# A nanobody against a Parcubacteria nucleotidyltransferase domain

Let's begin with a phenylalanine. It stands out from a helix of our target, a polymerase beta nucleotidyltransferase domain-containing protein from the Parcubacteria group, and the starting nanobody gathers its CDR1 and CDR3 loops around the ring.

Here is the target: MEITDKIKNISDKIVAEYKPEKIILFGSFAWGNPTKDSDIDLLVVKKSDKSPFDRVRDVYRIIFSMGGAIDILVYTPEQIERRKKINDPFILKIINEGKLLYAR

And here is the starting nanobody: QVQLVESGGGSVQPGGSLRLSCVVSGYTSSNDRNGWFRQVPGKGLEWVSGIRRNSGSTYYADSVKGRFTISQDNAKNTVYLQMNSLKPEDTAMYYCAAFVYDPDQEDARAYWGKGTQVTVSS

Backbone model:
């Protein structure tokens, strides 16, 4: 399976089963020079009262069968807004330079 | 970066025992959690057991309570899963996980091993 097809399939499965607000691709596959050893980096934005640990676990339960080398971050919309307000360079880079894969 | 290597899998008869080990490298400090998950082909990932590194608190799925024991040796950065009274339904690929909390980003990241196969058959 080609990497772009794998990324699309991962995103589609998260959308179908987790129903997030957004999915943003970041890291080497979005803005760098990926290698065969590069991780697929996804930021999933989901309204949730669950802990960061539980949110990440829930997404991995959905996509684990799709292979390794997938890094998942799950932020709430409120977390995104807080990081934007403090000009967090990590979150700003993902939002401004990442590849939007899905938005509700 | 954090890497995890599982070992100790194999084939046993029902009622047998196995001890899985997971060596975590690249791991510095944290209030992190470690856990064991398993996957049967064609099914989703099932959580098996977890341990909080700081407190040592342990947690188990109902299907393994009383039969499996998770433990850790933090000096060796190793997590163990002692599996007793094994049943055919315990047959799966077993994965070790480390969950790392980043207080600056307020997020959790998961790191996974490649898995070790456990097969229980009569």

Numbering is sequential along each chain, with no antibody scheme. Our phenylalanine is target F53, surrounded by binder R33, F99, Y101 and A108. CDR3 also reaches a target strand bearing L73 and Y75, while the binder's framework rests on target R57, Y60, R61 and F64. Nothing here is measured: every effect comes from scoring the interface of a computationally predicted structure.

## 1. Position 109

Our first mutant changes the binder's R to S at position 109, and it is predicted to bind far worse than the start. In CDR3, R109 lies against target L73. With serine, no reliable pose emerges, which suggests that arginine's reach or charge matters.

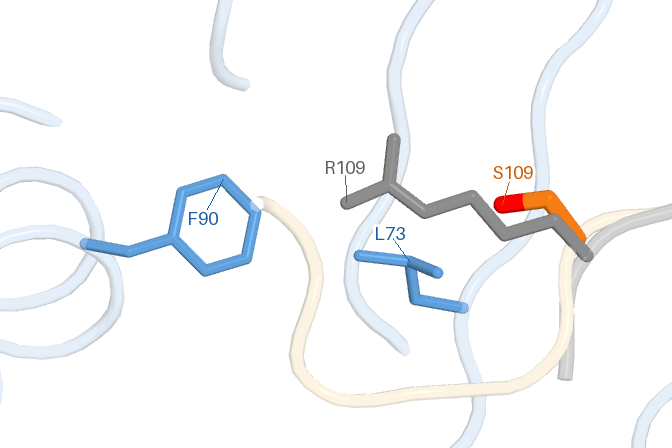
R to S at position 109, overlaid on the earlier pose, with the old side chain gray, the new one orange, and target L73 and F90 blue. Dashes in these pictures mark polar contacts in a single prediction; some don't hold up in repeat predictions, and the text doesn't count them.

## 2. Position 108

Next door, A to F at position 108 gives a much poorer predicted binder. The alanine nestles against target P52 and F53. The mutant cannot be placed with confidence, perhaps because a whole ring overfills that space.

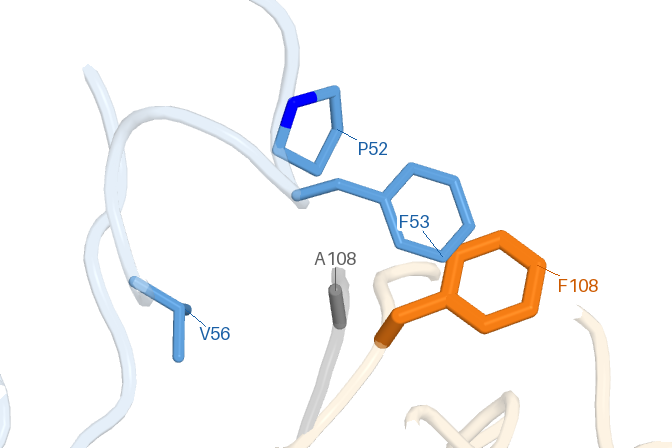
A to F at position 108, overlaid on the earlier pose beside target P52, F53 and V56.

## 3. Positions 99 and 101

Together, F to M at position 99 and Y to E at position 101 are expected to reduce affinity sharply. Both CDR3 rings touch target F53, and Y101 also meets P52. Without them the pose is uncertain. Lost aromatic packing is a plausible cause, but we cannot separate the changes.

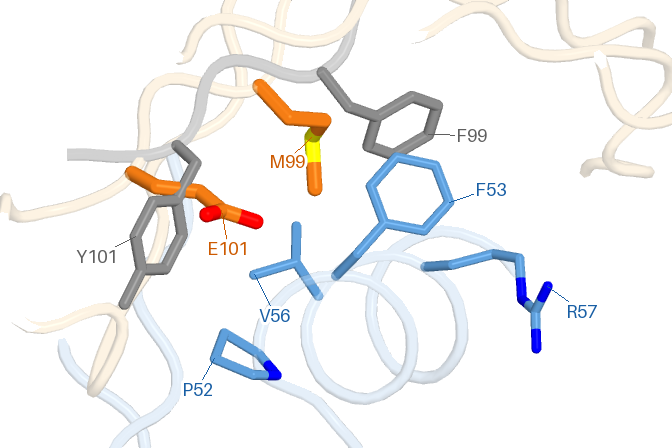
F to M at position 99 and Y to E at position 101, with target P52, F53, V56 and R57.

## 4. Position 99

F to W at position 99 is far inferior by the score. The starting phenylalanine sits against target F53, whereas tryptophan leaves us no trustworthy complex. Being aromatic is apparently not enough, and the ring's size and shape may count too.

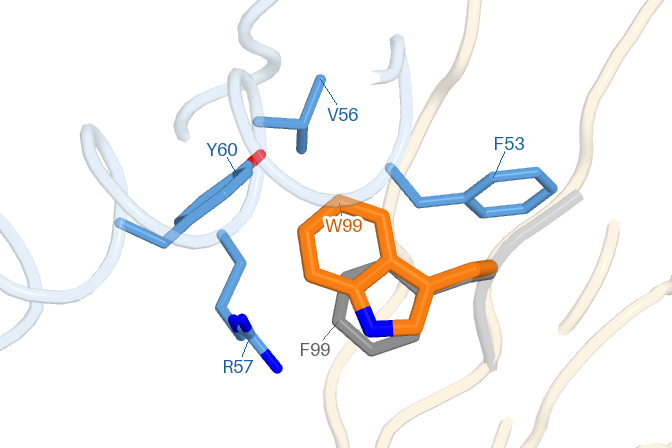
F to W at position 99, overlaid on the earlier pose near target F53, V56, R57 and Y60.

## 5. Position 33

Over in CDR1, R to L at position 33 is predicted to bind worse. R33 leans on target F53, where an arginine can offer both a flat surface and a positive charge to the ring. Leucine has neither, though its placement is too uncertain to confirm that explanation.

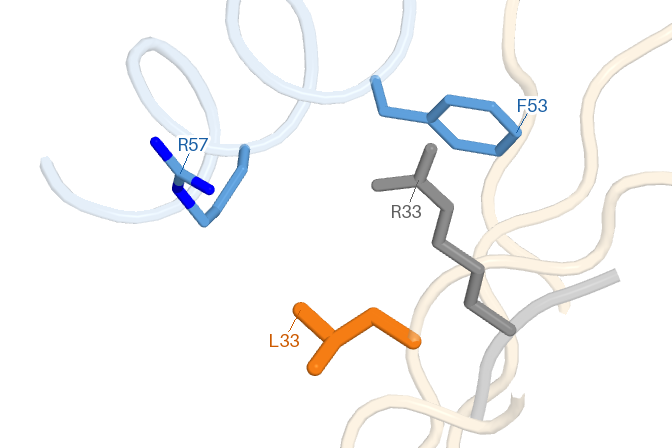
R to L at position 33, with target F53 and R57.

## 6. Positions 101 and 104

This mutant pairs Y to P at position 101 with D to I at position 104, and is expected to be a much weaker binder. Originally, Y101 covers target P52 and F53, and D104 has a backbone hydrogen bond with target R83. Now the pose is unresolved. Proline may distort CDR3, but either change could be responsible.

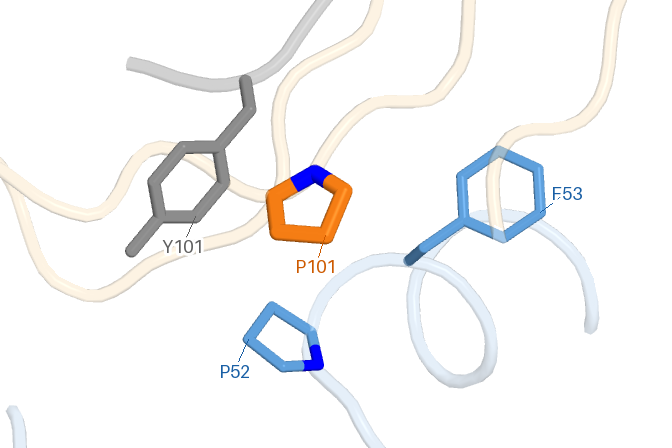
Y to P at position 101, with target P52 and F53.

## 7. Position 109

R to N at position 109 makes a far poorer predicted binder. As with serine, arginine's contact with target L73 gives way to an unreliable pose. A shorter, neutral polar side chain seems unable to stand in.

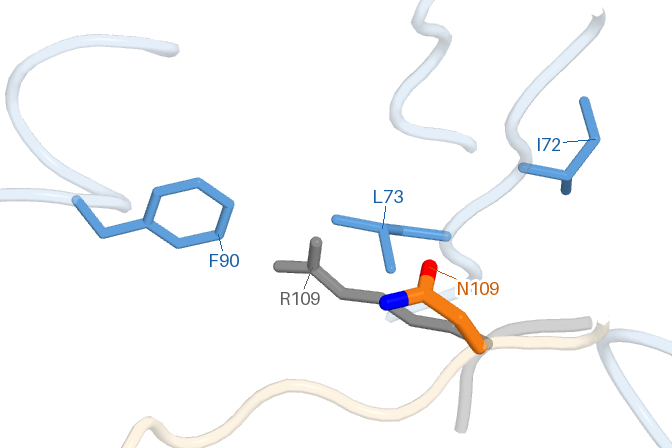
R to N at position 109, overlaid on the earlier pose by target I72, L73 and F90.

## 8. Positions 99 and 107

Combine F to L at position 99 with D to E at position 107, and the mutant is inferior by the score. F99 normally meets target F53, while D107 touches target L73 and hydrogen-bonds to Y75. We get no dependable new contacts, so the missing ring and the longer acid are both suspects. The start remains the running best.

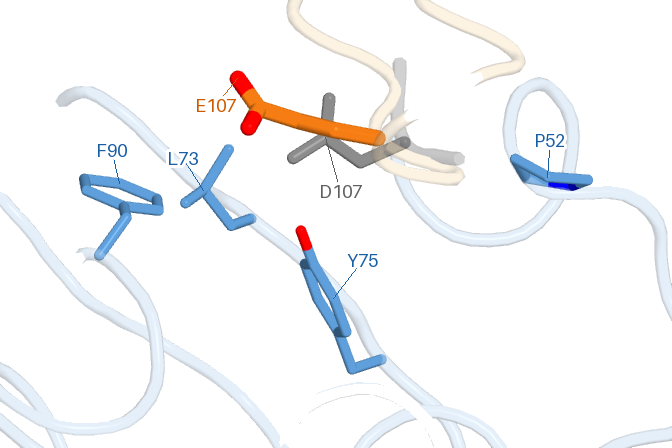
D to E at position 107, with target P52, L73, Y75 and F90.

## 9. Position 107

D to N at position 107 is predicted to bind far better, and becomes the running best. The residue still rests on target Y75, but trades its hydrogen bond there, and its L73 contact, for hydrogen bonds to target R55 and the backbone of V74.

The neighbours respond too. Binder E106 gains a salt bridge to target R83, binder R109 gains one to target D71, and binder A110 reaches target V56. Asparagine is about the size of aspartate, but is neutral and can donate hydrogen bonds. It is probably easier to bury against this partly hydrophobic strand.

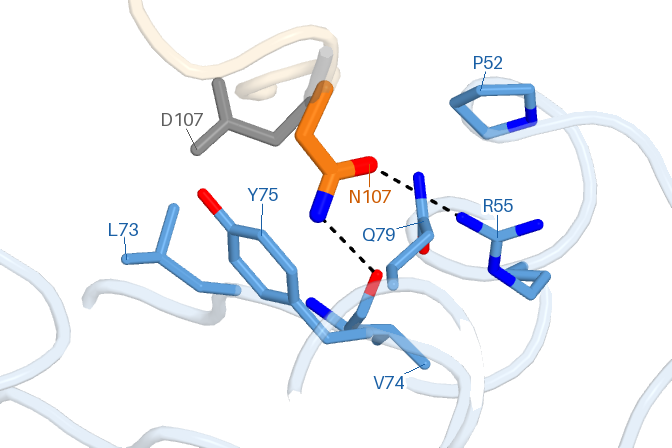
D to N at position 107, with target P52, R55, L73, V74, Y75 and Q79.

## 10. Position 99

With N107 carried forward, F to V at position 99 is expected to reduce affinity. In the running best, F99 spans target F53, V56 and R57. Valine reaches only F53, and binder A110 loses touch with target V56. Valine looks too short for a space that phenylalanine fills.

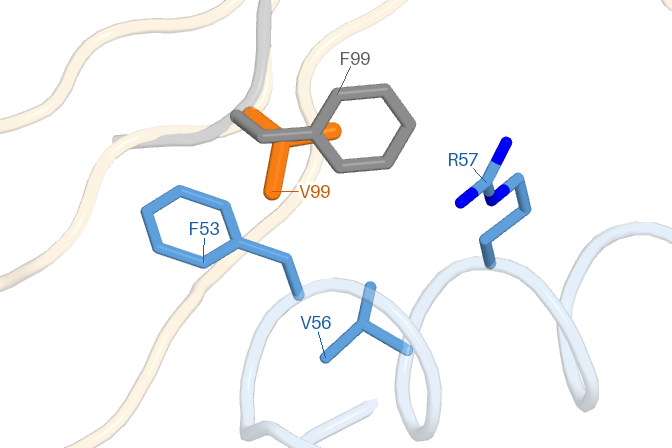
F to V at position 99, with target F53, V56 and R57.

## 11. Positions 32 and 108

Now take D to N at position 32 with A to V at position 108. This mutant is expected to be a stronger binder, and both changes are kept. Position 32, in CDR1, has no lasting target contact before or after. V108 retains target P52 and F53 and adds V56.

Meanwhile, binder N107 regains its contact with target L73 and its hydrogen bond to Y75, releasing R55 and V74, and binder Q105 loses its side-chain hydrogen bond to Y75. Valine plausibly fills a gap too small for phenylalanine, but neither change is tested alone.

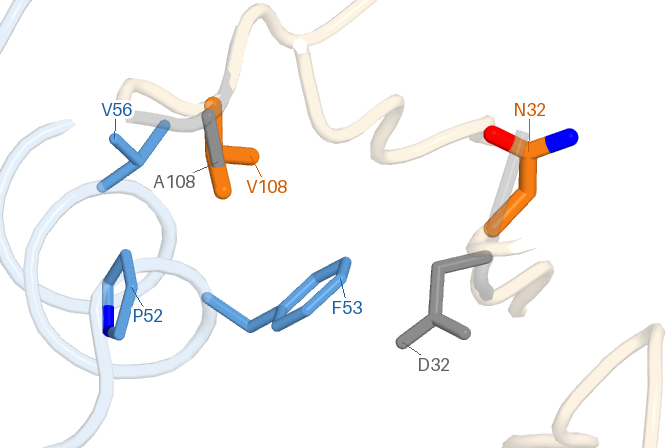
A to V at position 108 and D to N at position 32, with target P52, F53 and V56.

## 12. Position 33

R to K at position 33 yields a poorer predicted binder than the running best. Lysine still touches target F53, but puts its positive charge near target R57. Repulsion may contribute, and since leucine also falls short, arginine's flat guanidinium group may be what suits this spot.

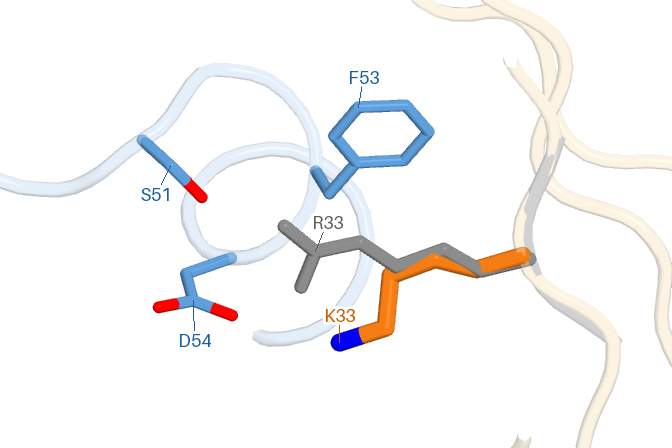
R to K at position 33, with target S51, F53 and D54.

## 13. Position 58

T to K at position 58 leaves predicted binding about the same. Neither side chain at this CDR2 position holds a steady contact with the target, and the change is not carried forward.

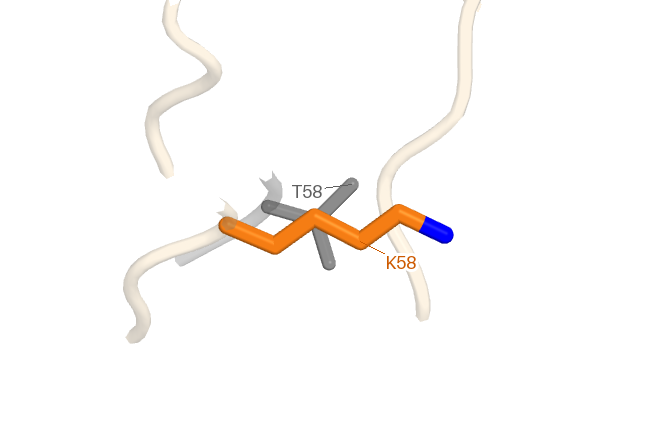
T to K at position 58, with no target residue close enough to draw.

## 14. Position 102

D to N at position 102 is expected to enhance affinity, and it joins the running best. This CDR3 residue makes no persistent target contact in either form. A negative charge is gone, but the contacts do not explain the gain.

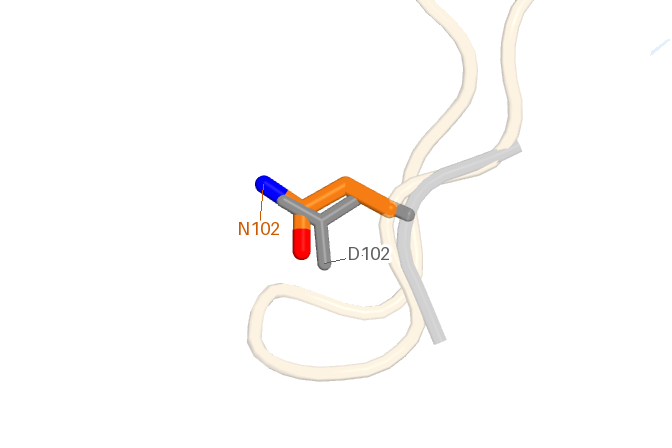
D to N at position 102, with no target residue near enough to show.

## 15. Position 107

With N to W at position 107, the nanobody is predicted to bind worse. Tryptophan keeps target L73 and Y75 and extends to F90, but the hydrogen bond to Y75 disappears, and binder framework residue L45 parts from target R61. The added surface apparently cannot make up for a compact polar fit.

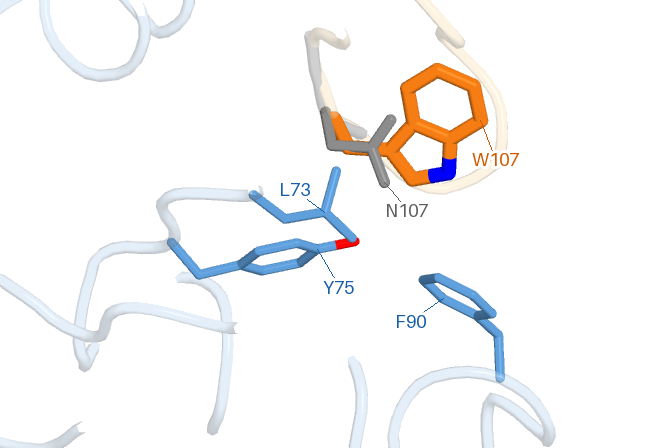
N to W at position 107, with target L73, Y75 and F90.

## 16. Positions 104 and 110

D to T at position 104 plus A to W at position 110 is far inferior by the score. T104 preserves the backbone hydrogen bond with target R83. Where A110 touches target Y60, tryptophan also spreads over V56 and R57. Binder Q39 picks up target F64, but binder F99 loses target V56. The new ring may crowd F99, although we cannot rule out a cost from threonine.

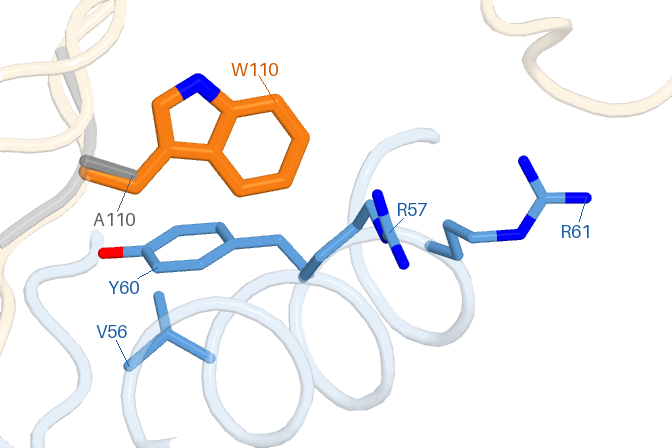
A to W at position 110, with target V56, R57, Y60 and R61.

## What this target wants

The overall best is mutant 14, carrying D to N at positions 32, 102 and 107, and A to V at position 108. It is predicted to bind far better than the start, with a confidently modelled interface.

Here is its sequence: QVQLVESGGGSVQPGGSLRLSCVVSGYTSSNNRNGWFRQVPGKGLEWVSGIRRNSGSTYYADSVKGRFTISQDNAKNTVYLQMNSLKPEDTAMYYCAAFVYNPDQENVRAYWGKGTQVTVSS

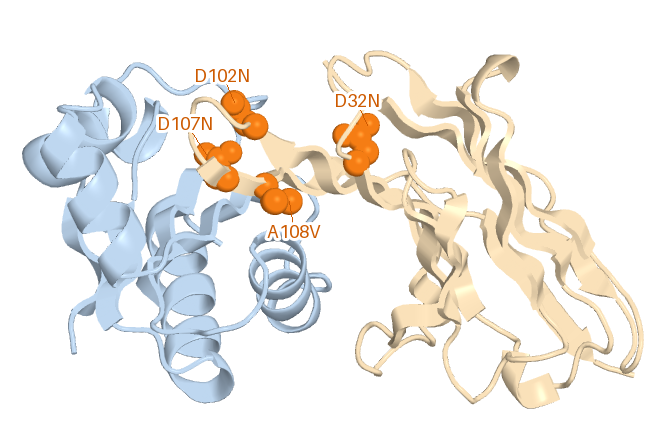
The whole final complex, with the target pale blue, the binder pale orange, and side chains that differ from the start as orange spheres.

So we return to target F53. Around it, the predictions favor arginine at binder position 33, phenylalanine at 99 and a modest hydrophobic residue such as valine at 108. Y101 also lies on the ring, though its replacements, like V108 itself, are seen only in paired changes.

Along the target strand, they favor a small neutral amide at binder position 107, hydrogen-bonding to target Y75, and arginine at 109, touching target L73 and pairing with D71. Binder E106 supplies an acid for target R82 and R83, while framework F37, L45, Y95 and W112 cover the target helix from R57 to F64; none of these is varied here. Away from the contacts, asparagine is favored over aspartate at binder position 102.

The predictions argue against shortening R33 or R109, resizing F99, or putting large rings at 107, 108 and possibly 110. On this surface they favor side chains that fit closely, even when a bigger one touches more of the target.